# Mutations in a minibinder against a PTS EIIA domain

A loop histidine sits among methionine, leucine and glutamine side chains on the surface of the target, a PTS EIIA type-2 domain-containing protein from Bacillota. The binder was a helical miniprotein of 65 residues.

Target sequence: MNDTLICDELCELDLDVRSTDEFFEVMSKKAKDLGYVTEQFLSAIKKREQDYPTALPVKPYPVAIPHSDPINIVKQFIAPVRLKNAISWCEMANNDSILSVQIVFLLGFKREEGHVEILQLLLQNFQNEDTMESLLKAATKEEFLEIVKQMEGL

Starting binder sequence: MERERIRRMAEEAVRELEKYLPTGDKTIRGLYDELKELLKDPEADIVIALRLVYYVLVIIKLRSQ

The two are predicted to dock like this:
Amino acid sequence: MNDTLICDELCELDLDVRSTDEFFEVMSKKAKDLGYVTEQFLSAIKKREQDYPTALPVKPYPVAIPHSDPINIVKQFIAPVRLKNAISWCEMANNDSILSVQIVFLLGFKREEGHVEILQLLLQNFQNEDTMESLLKAATKEEFLEIVKQMEGL
Amino acid sequence: MERERIRRMAEEAVRELEKYLPTGDKTIRGLYDELKELLKDPEADIVIALRLVYYVLVIIKLRSQ
């Protein structure tokens, strides 16, 4: 199990941001201060999300999986975040479509084939509506993290 | 080995999307175009390819309902 990829110290419960730009600003500063990303991560993730939006219309609600180029990653991570309020996020492969996203997984991957299997497992878990519903209902950060860490195959 | 597996998944996803073409659906067109471009590059980022493959599965499921 890759418990080191699910990053407790980058997990946020009910993060109070009003836009994707604000989300990236807050999370990039935290990740940089903790040594996970380079200084260039913020500008890179904003540009990448603008060029290649990451919201997926899974049920029961859309989820976003933003990530930057591997060159900006110092230590690999999966940062699970629940937003205080859902915010507008462009749909993957369709910039004209806006989804209302409250659950975000900020991803820091390097180009190593071993991590592909773990990402595949995470994306398969997004198909589990019961699990995704419980993420919205978690009462504490500890409960939220436990749900993420218990995801099948992780 | 994982790169080859993911590229095969992406090729299959492209074939599934082709069943909808020609289309006015911008999501399907965007997925198709992006996957085709990635497949031209043998060094394409397999993480990006994998997430697109999974989105194809999501969108096809939604369109079939």

All structures were predicted and all effects came from comparing computed scores, with nothing measured. Each round mutated the working design, meaning the best binder up to that point, and was judged against it.

Round 1. Y54L, in the binder's third helix, scored below the starting design. Neither sequence could be placed reliably on the target, so no contact accounted for the cost of trading the aromatic ring for leucine.

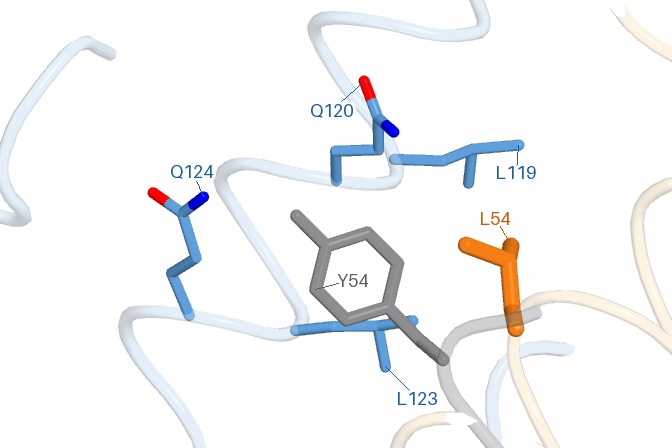
Y54L is shown near target L119, Q120, L123 and Q124, with the old side chain gray, the new one orange and target residues blue. In every panel, a dashed line is a polar contact in that particular model; only those that persist from model to model count as bonds in the text.

Round 2. R3Q in the first helix, D45S in a loop, and I48R and L50E in the third helix had a negative predicted effect. Two hydrophobic side chains became charged, but the binder still lacked a dependable placement and the cause remained unclear.

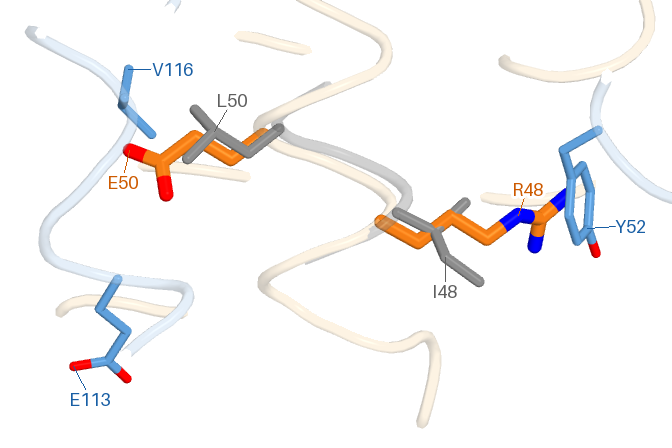
L50E and I48R are shown with target Y52, E113 and V116, the old binder laid onto the new pose.

Round 3. With R51P and L52Y in the third helix, predicted binding was stronger, and this became the working design. The binder now took a definite position. Its P51 lay against target I65 and the loop histidine, H67, while its Y52 hydrogen-bonded to target R48 and rested on target M92. A compact, nonpolar proline plausibly suited this patch better than a long, charged arginine, and tyrosine offered a hydroxyl that leucine lacked. Neither mutation was tested alone.

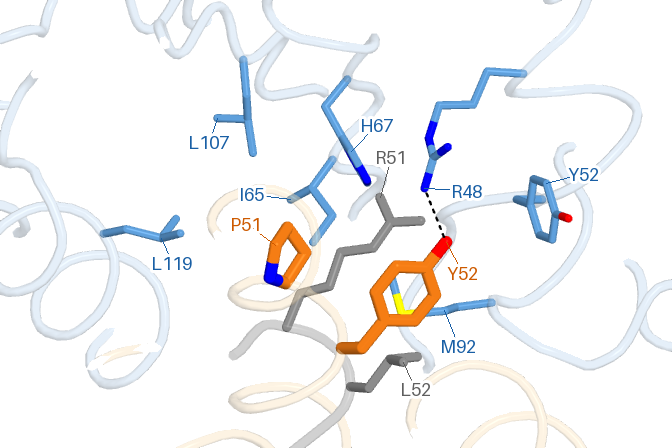
R51P and L52Y appear among target residues including R48, I65, H67 and M92.

Round 4. L31N in the second helix, with I48Y, L50I and P51Q in the third, was inferior by the score. Binder L31 had met target M92 and A93, I48 had met target R48 and H67, L50 had met target V116 and L119, and P51 had met target I65 and H67. The variant had no reliable placement. Polar amides at 31 and 51 may have suited their largely nonpolar partners poorly.

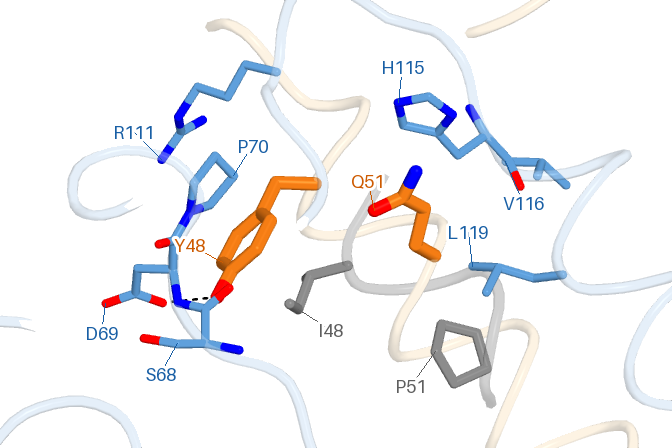
I48Y and P51Q are drawn with target S68, D69, P70, R111, H115, V116 and L119.

Round 5. L50F scored far below the working design. Leucine had fitted against V116 and L119 on a target helix, and with phenylalanine the binding mode became uncertain. Since both side chains are hydrophobic, the likely difficulty was the size or shape of the rigid ring.

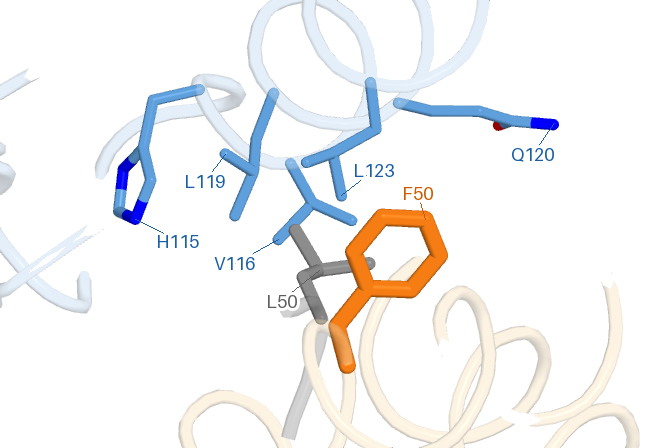
L50F is shown beside target H115, V116, L119, Q120 and L123.

Round 6. P51R and Y52R made predicted binding much weaker. They removed the proline against target I65 and H67 and the tyrosine that reached target R48 and M92, leaving no trustworthy model of the complex. Adjacent positive charges were probably a poor match for a partly nonpolar patch bordered by a target arginine.

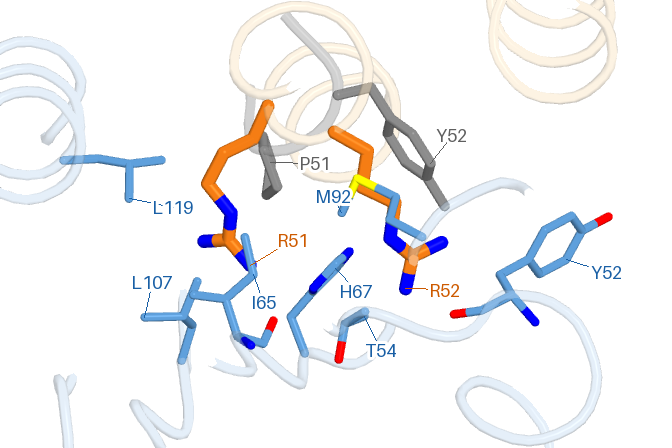
P51R and Y52R are overlaid on the earlier design's pose near target Y52, I65, H67 and M92.

Round 7. For T27L in the second helix, with I48N, V58M and I59Y in the third, the predicted effect was strongly negative. Binder T27 had hydrogen-bonded to target E91 and N94, which a leucine side chain cannot do. Binder I48 had touched target R48 and H67, binder V58 had touched target Q127, and I59 had no consistent partner. The variant could not be positioned with confidence, and the individual costs could not be separated.

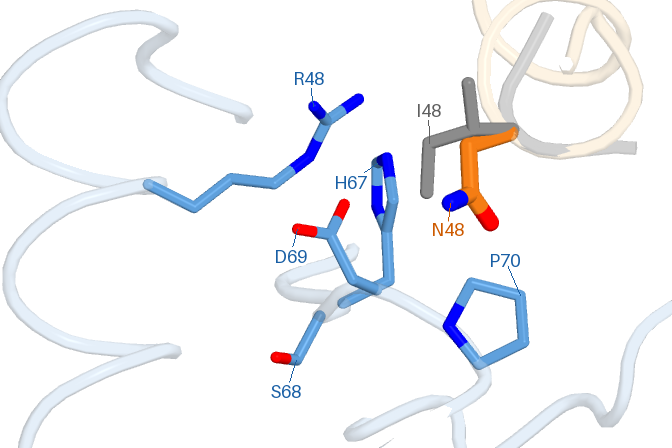
I48N appears with target R48, H67, S68, D69 and P70.

Round 8. V58Y, late in the third helix, was superior by the score and was kept. Tyrosine touched target Q127, as valine had. Elsewhere, binder V47 gained contact with target V116, Y54 with target Q127, and I59 with target P57, while binder E2 left target G114. The larger side chain may have helped by reseating the helix.

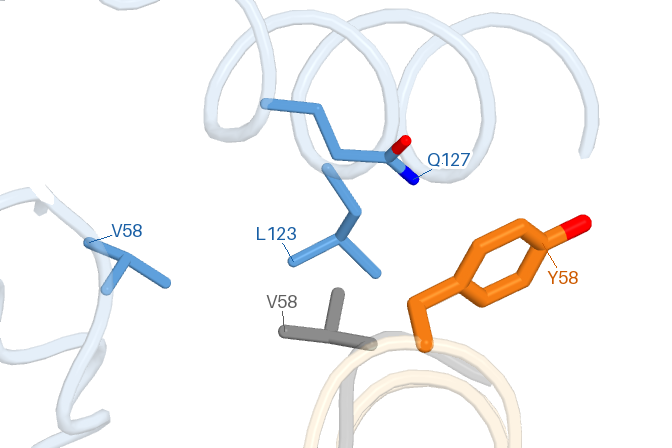
V58Y is shown with target V58, L123 and Q127.

Round 9. Y58I left predicted binding much weaker. Isoleucine still reached target Q127, but binder V47 lost target V116, and Y54 moved from target L56 and Q127 to target Q120. New hydrogen bonds from Y54 to target Q120 and from T27 to target E91 did not compensate. Like valine, isoleucine branches close to the backbone, and that shape apparently supported the neighbouring contacts less well than tyrosine.

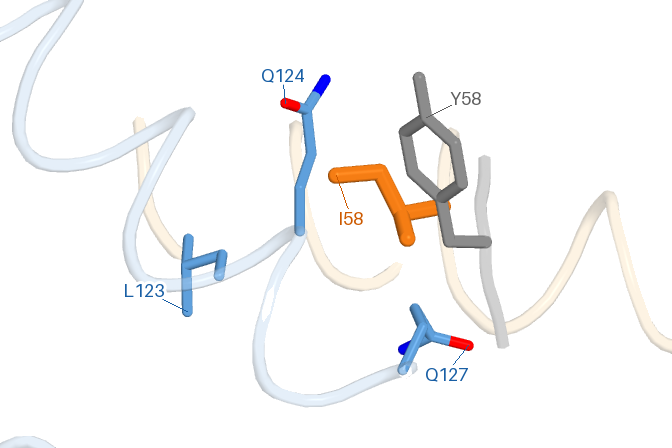
Y58I is drawn beside target L123, Q124 and Q127.

Round 10. R5H and I6Q in the first helix, together with T27V and D45Y, scored far below the working design. Binder D45 had formed a salt bridge with target R111, T27 had hydrogen-bonded to target N94, I6 had leaned on target V116, and R5 had only grazed target Q120. Removing the charge, the hydroxyl or the nonpolar contact could each have contributed to the loss of a defined binding mode.

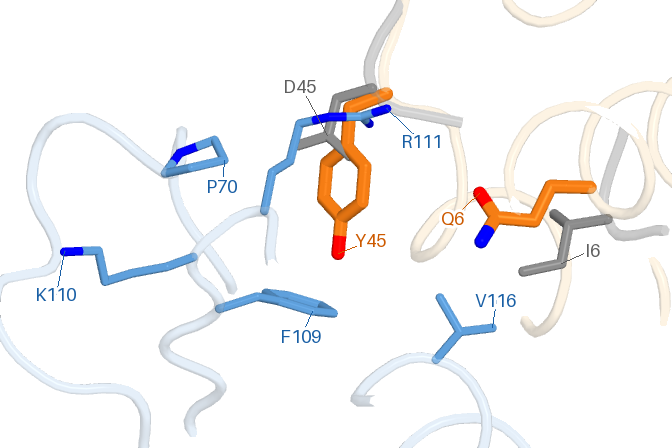
D45Y and I6Q are overlaid on the earlier design's pose with target P70, F109, K110, R111 and V116.

Round 11. G30M in the second helix and L50V in the third had a strongly negative predicted effect. Binder G30 had just brushed target A93, and L50 had lain against target L119 and Q120. Methionine may have crowded the target loop, or valine may have fallen short of the target helix, but the variant's placement was too uncertain to tell.

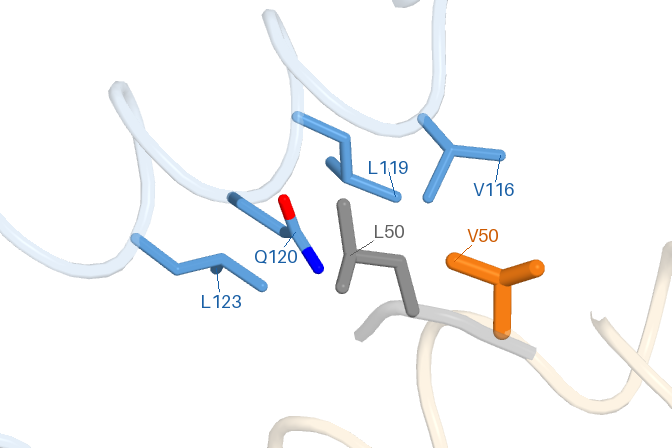
L50V appears with target V116, L119, Q120 and L123.

Round 12. L38F in the second helix, with V47I, I48W and Y54L in the third, made predicted binding much stronger, and all were carried forward. Where binder I48 had only skimmed the surface, W48 spread across target R48, H67, S68, D69 and P70. Position 47 shifted from target V116 to P70, and position 38 still had no regular partner. Binder Y54 had touched target L56, V58, L123 and Q127, whereas L54 settled along target L119, Q120 and L123. Binder T27 and Y58 gained hydrogen bonds to target E91 and Q120, respectively, though some packing was lost, including that of P51 on target I65. No single mutation could be credited. Y54L alone had been unfavorable in round 1, so either its effect depended on context or the others outweighed it.

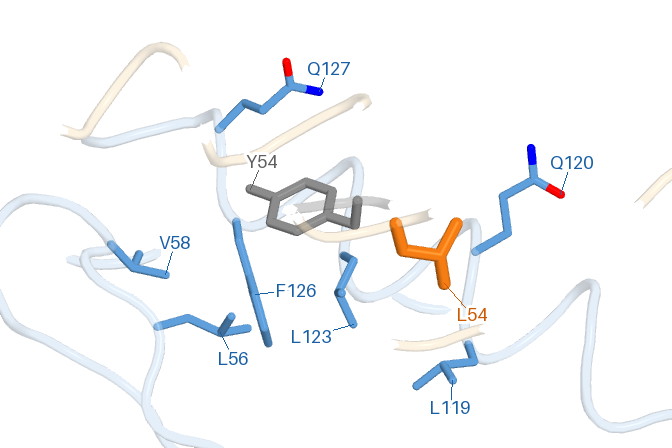
Y54L is shown among target L56, V58, L119, Q120, L123, F126 and Q127.

Round 13. M9H in the first helix, with Y52F, Y58V and L62K in the third, proved inferior by the score. Valine at binder position 58 still touched target L123 and Q124 but lost tyrosine's hydrogen bonds to target Q120 and Q124, a plausible part of the cost. Binder F52 stayed on target M92, K62 reached target Q127, and position 9 gave up a marginal contact with target Q120.

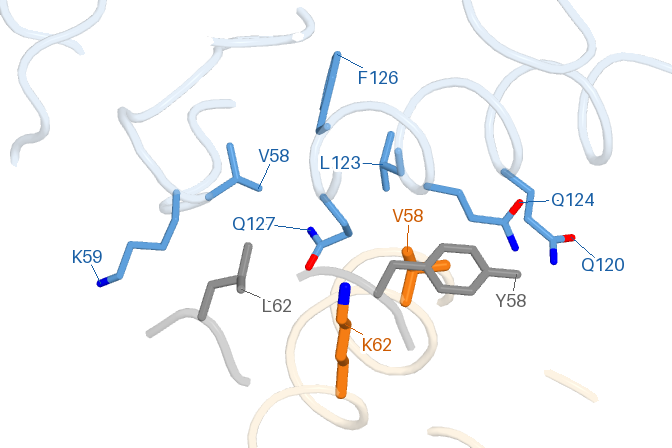
Y58V and L62K are drawn with target V58, K59, Q120, L123, Q124, F126 and Q127.

Round 14. E11R in the first helix and Y58I scored below the working design. Position 11 had no lasting target contact in either form. Binder I58 lay against target Q120, L123 and Q124 but lacked the tyrosine's hydrogen bonds and its reach to target Q127. As in round 13, binder R5 exchanged a hydrogen bond to target Q120 for a salt bridge with target E117. Given round 9, losing the tyrosine was the likelier cause.

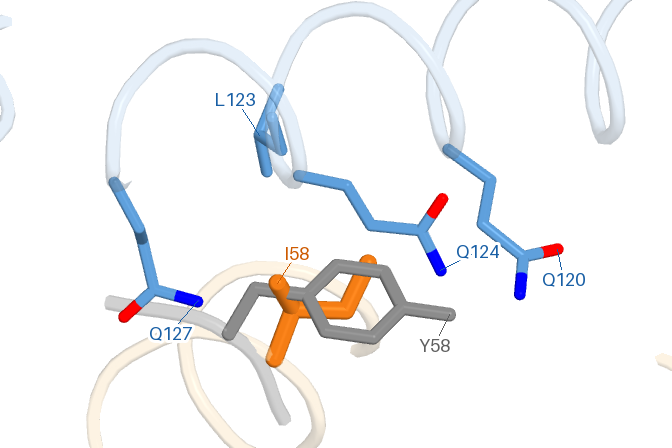
Y58I appears beside target Q120, L123, Q124 and Q127.

Round 15. W48E left predicted binding essentially unchanged, and the working design kept tryptophan. The broad contact with target R48 and the H67 to P70 stretch gave way to a glancing one with target R111. Binder D45 also lost its salt bridge to that arginine, and I47 lost target P70. The contacts did not explain the neutral result, which cautioned against crediting round 12 to the tryptophan's packing.

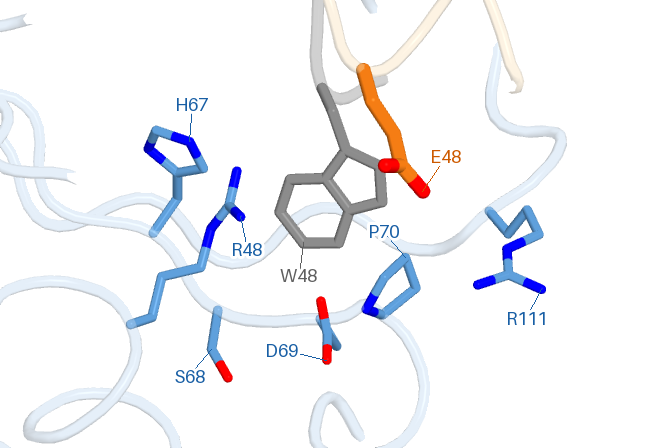
W48E is shown with target R48, H67, S68, D69, P70 and R111.

Round 16. The combination of R5D, K26T, L31M and D45E was far inferior by the score. Binder R5 had hydrogen-bonded to target Q120, L31 had rested on target A93, and K26 and D45 had formed salt bridges with target D96 and R111, respectively. No dependable placement remained. Losing the positive charges at 5 and 26 may have mattered, though the two milder substitutions could not be excluded.

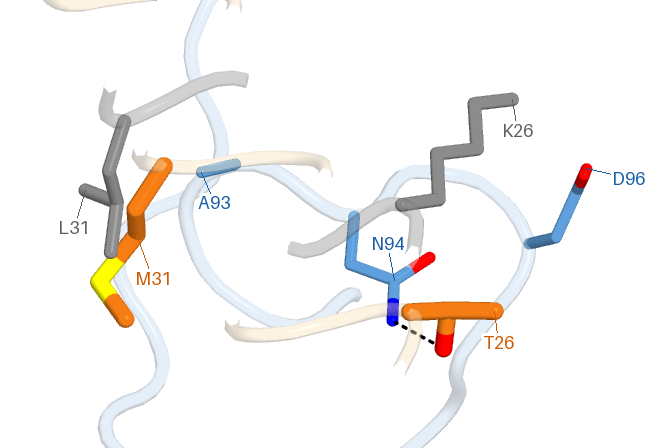
K26T and L31M are drawn near target A93, N94 and D96.

Round 17. With P51L, Y52L, Y55F and Y58I, all in the third helix, predicted binding was much weaker. Binder P51 had touched target H67 and, along with binder Y52, target M92. Binder Y55 had lain against target L56, P57 and M92 and hydrogen-bonded to target E91, while Y58 had bonded to target Q120 and Q124. The variant could not be placed reliably, perhaps because it lost the tyrosine hydroxyls and the proline's compact shape together.

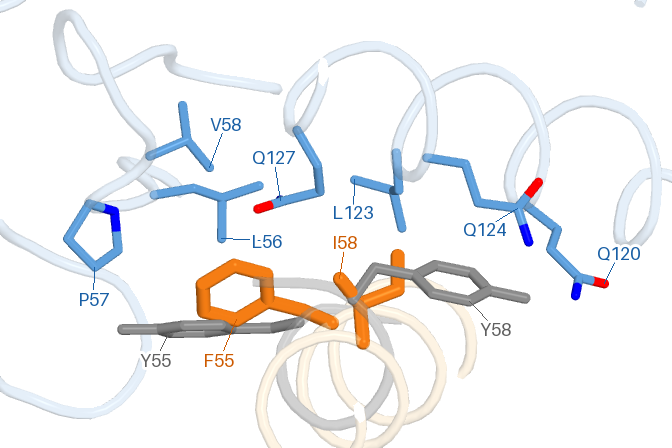
Y55F and Y58I appear with target L56, P57, V58, Q120, L123, Q124 and Q127.

The best design came from round 12 and scored far above the start. It carried L38F, V47I, I48W, R51P, L52Y, Y54L and V58Y.

Final binder sequence: MERERIRRMAEEAVRELEKYLPTGDKTIRGLYDELKEFLKDPEADIIWALPYVLYVLYIIKLRSQ

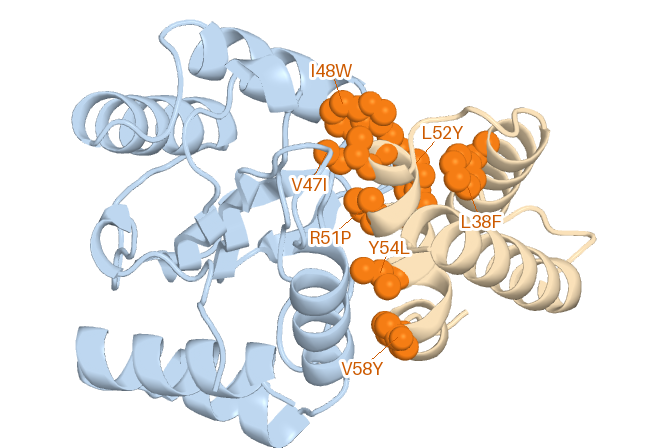
The final complex is shown with the target pale blue, the binder pale orange and the side chains that differ from the start as orange spheres.

The predictions favored a binder whose third helix spanned the target's H67 and M92 loops and its helical surface from V116 to Q127. Single mutations gave the clearest preferences: leucine over phenylalanine at binder position 50, against target V116 and L119, and tyrosine over valine or isoleucine at 58, among the target glutamines. Grouped mutations supported a compact proline at 51 against target H67, an aromatic ring at 52 on target M92 and, in the final context, leucine at 54. With less certainty, the predictions favored keeping binder Y55 and T27 as hydrogen-bond partners for target E91, and binder K26 and D45 opposite target D96 and R111. Position 48 accepted either tryptophan or glutamate despite their very different contacts. The changes to avoid were reshaping L50, putting a small branched side chain at 58, and placing arginines together at 51 and 52.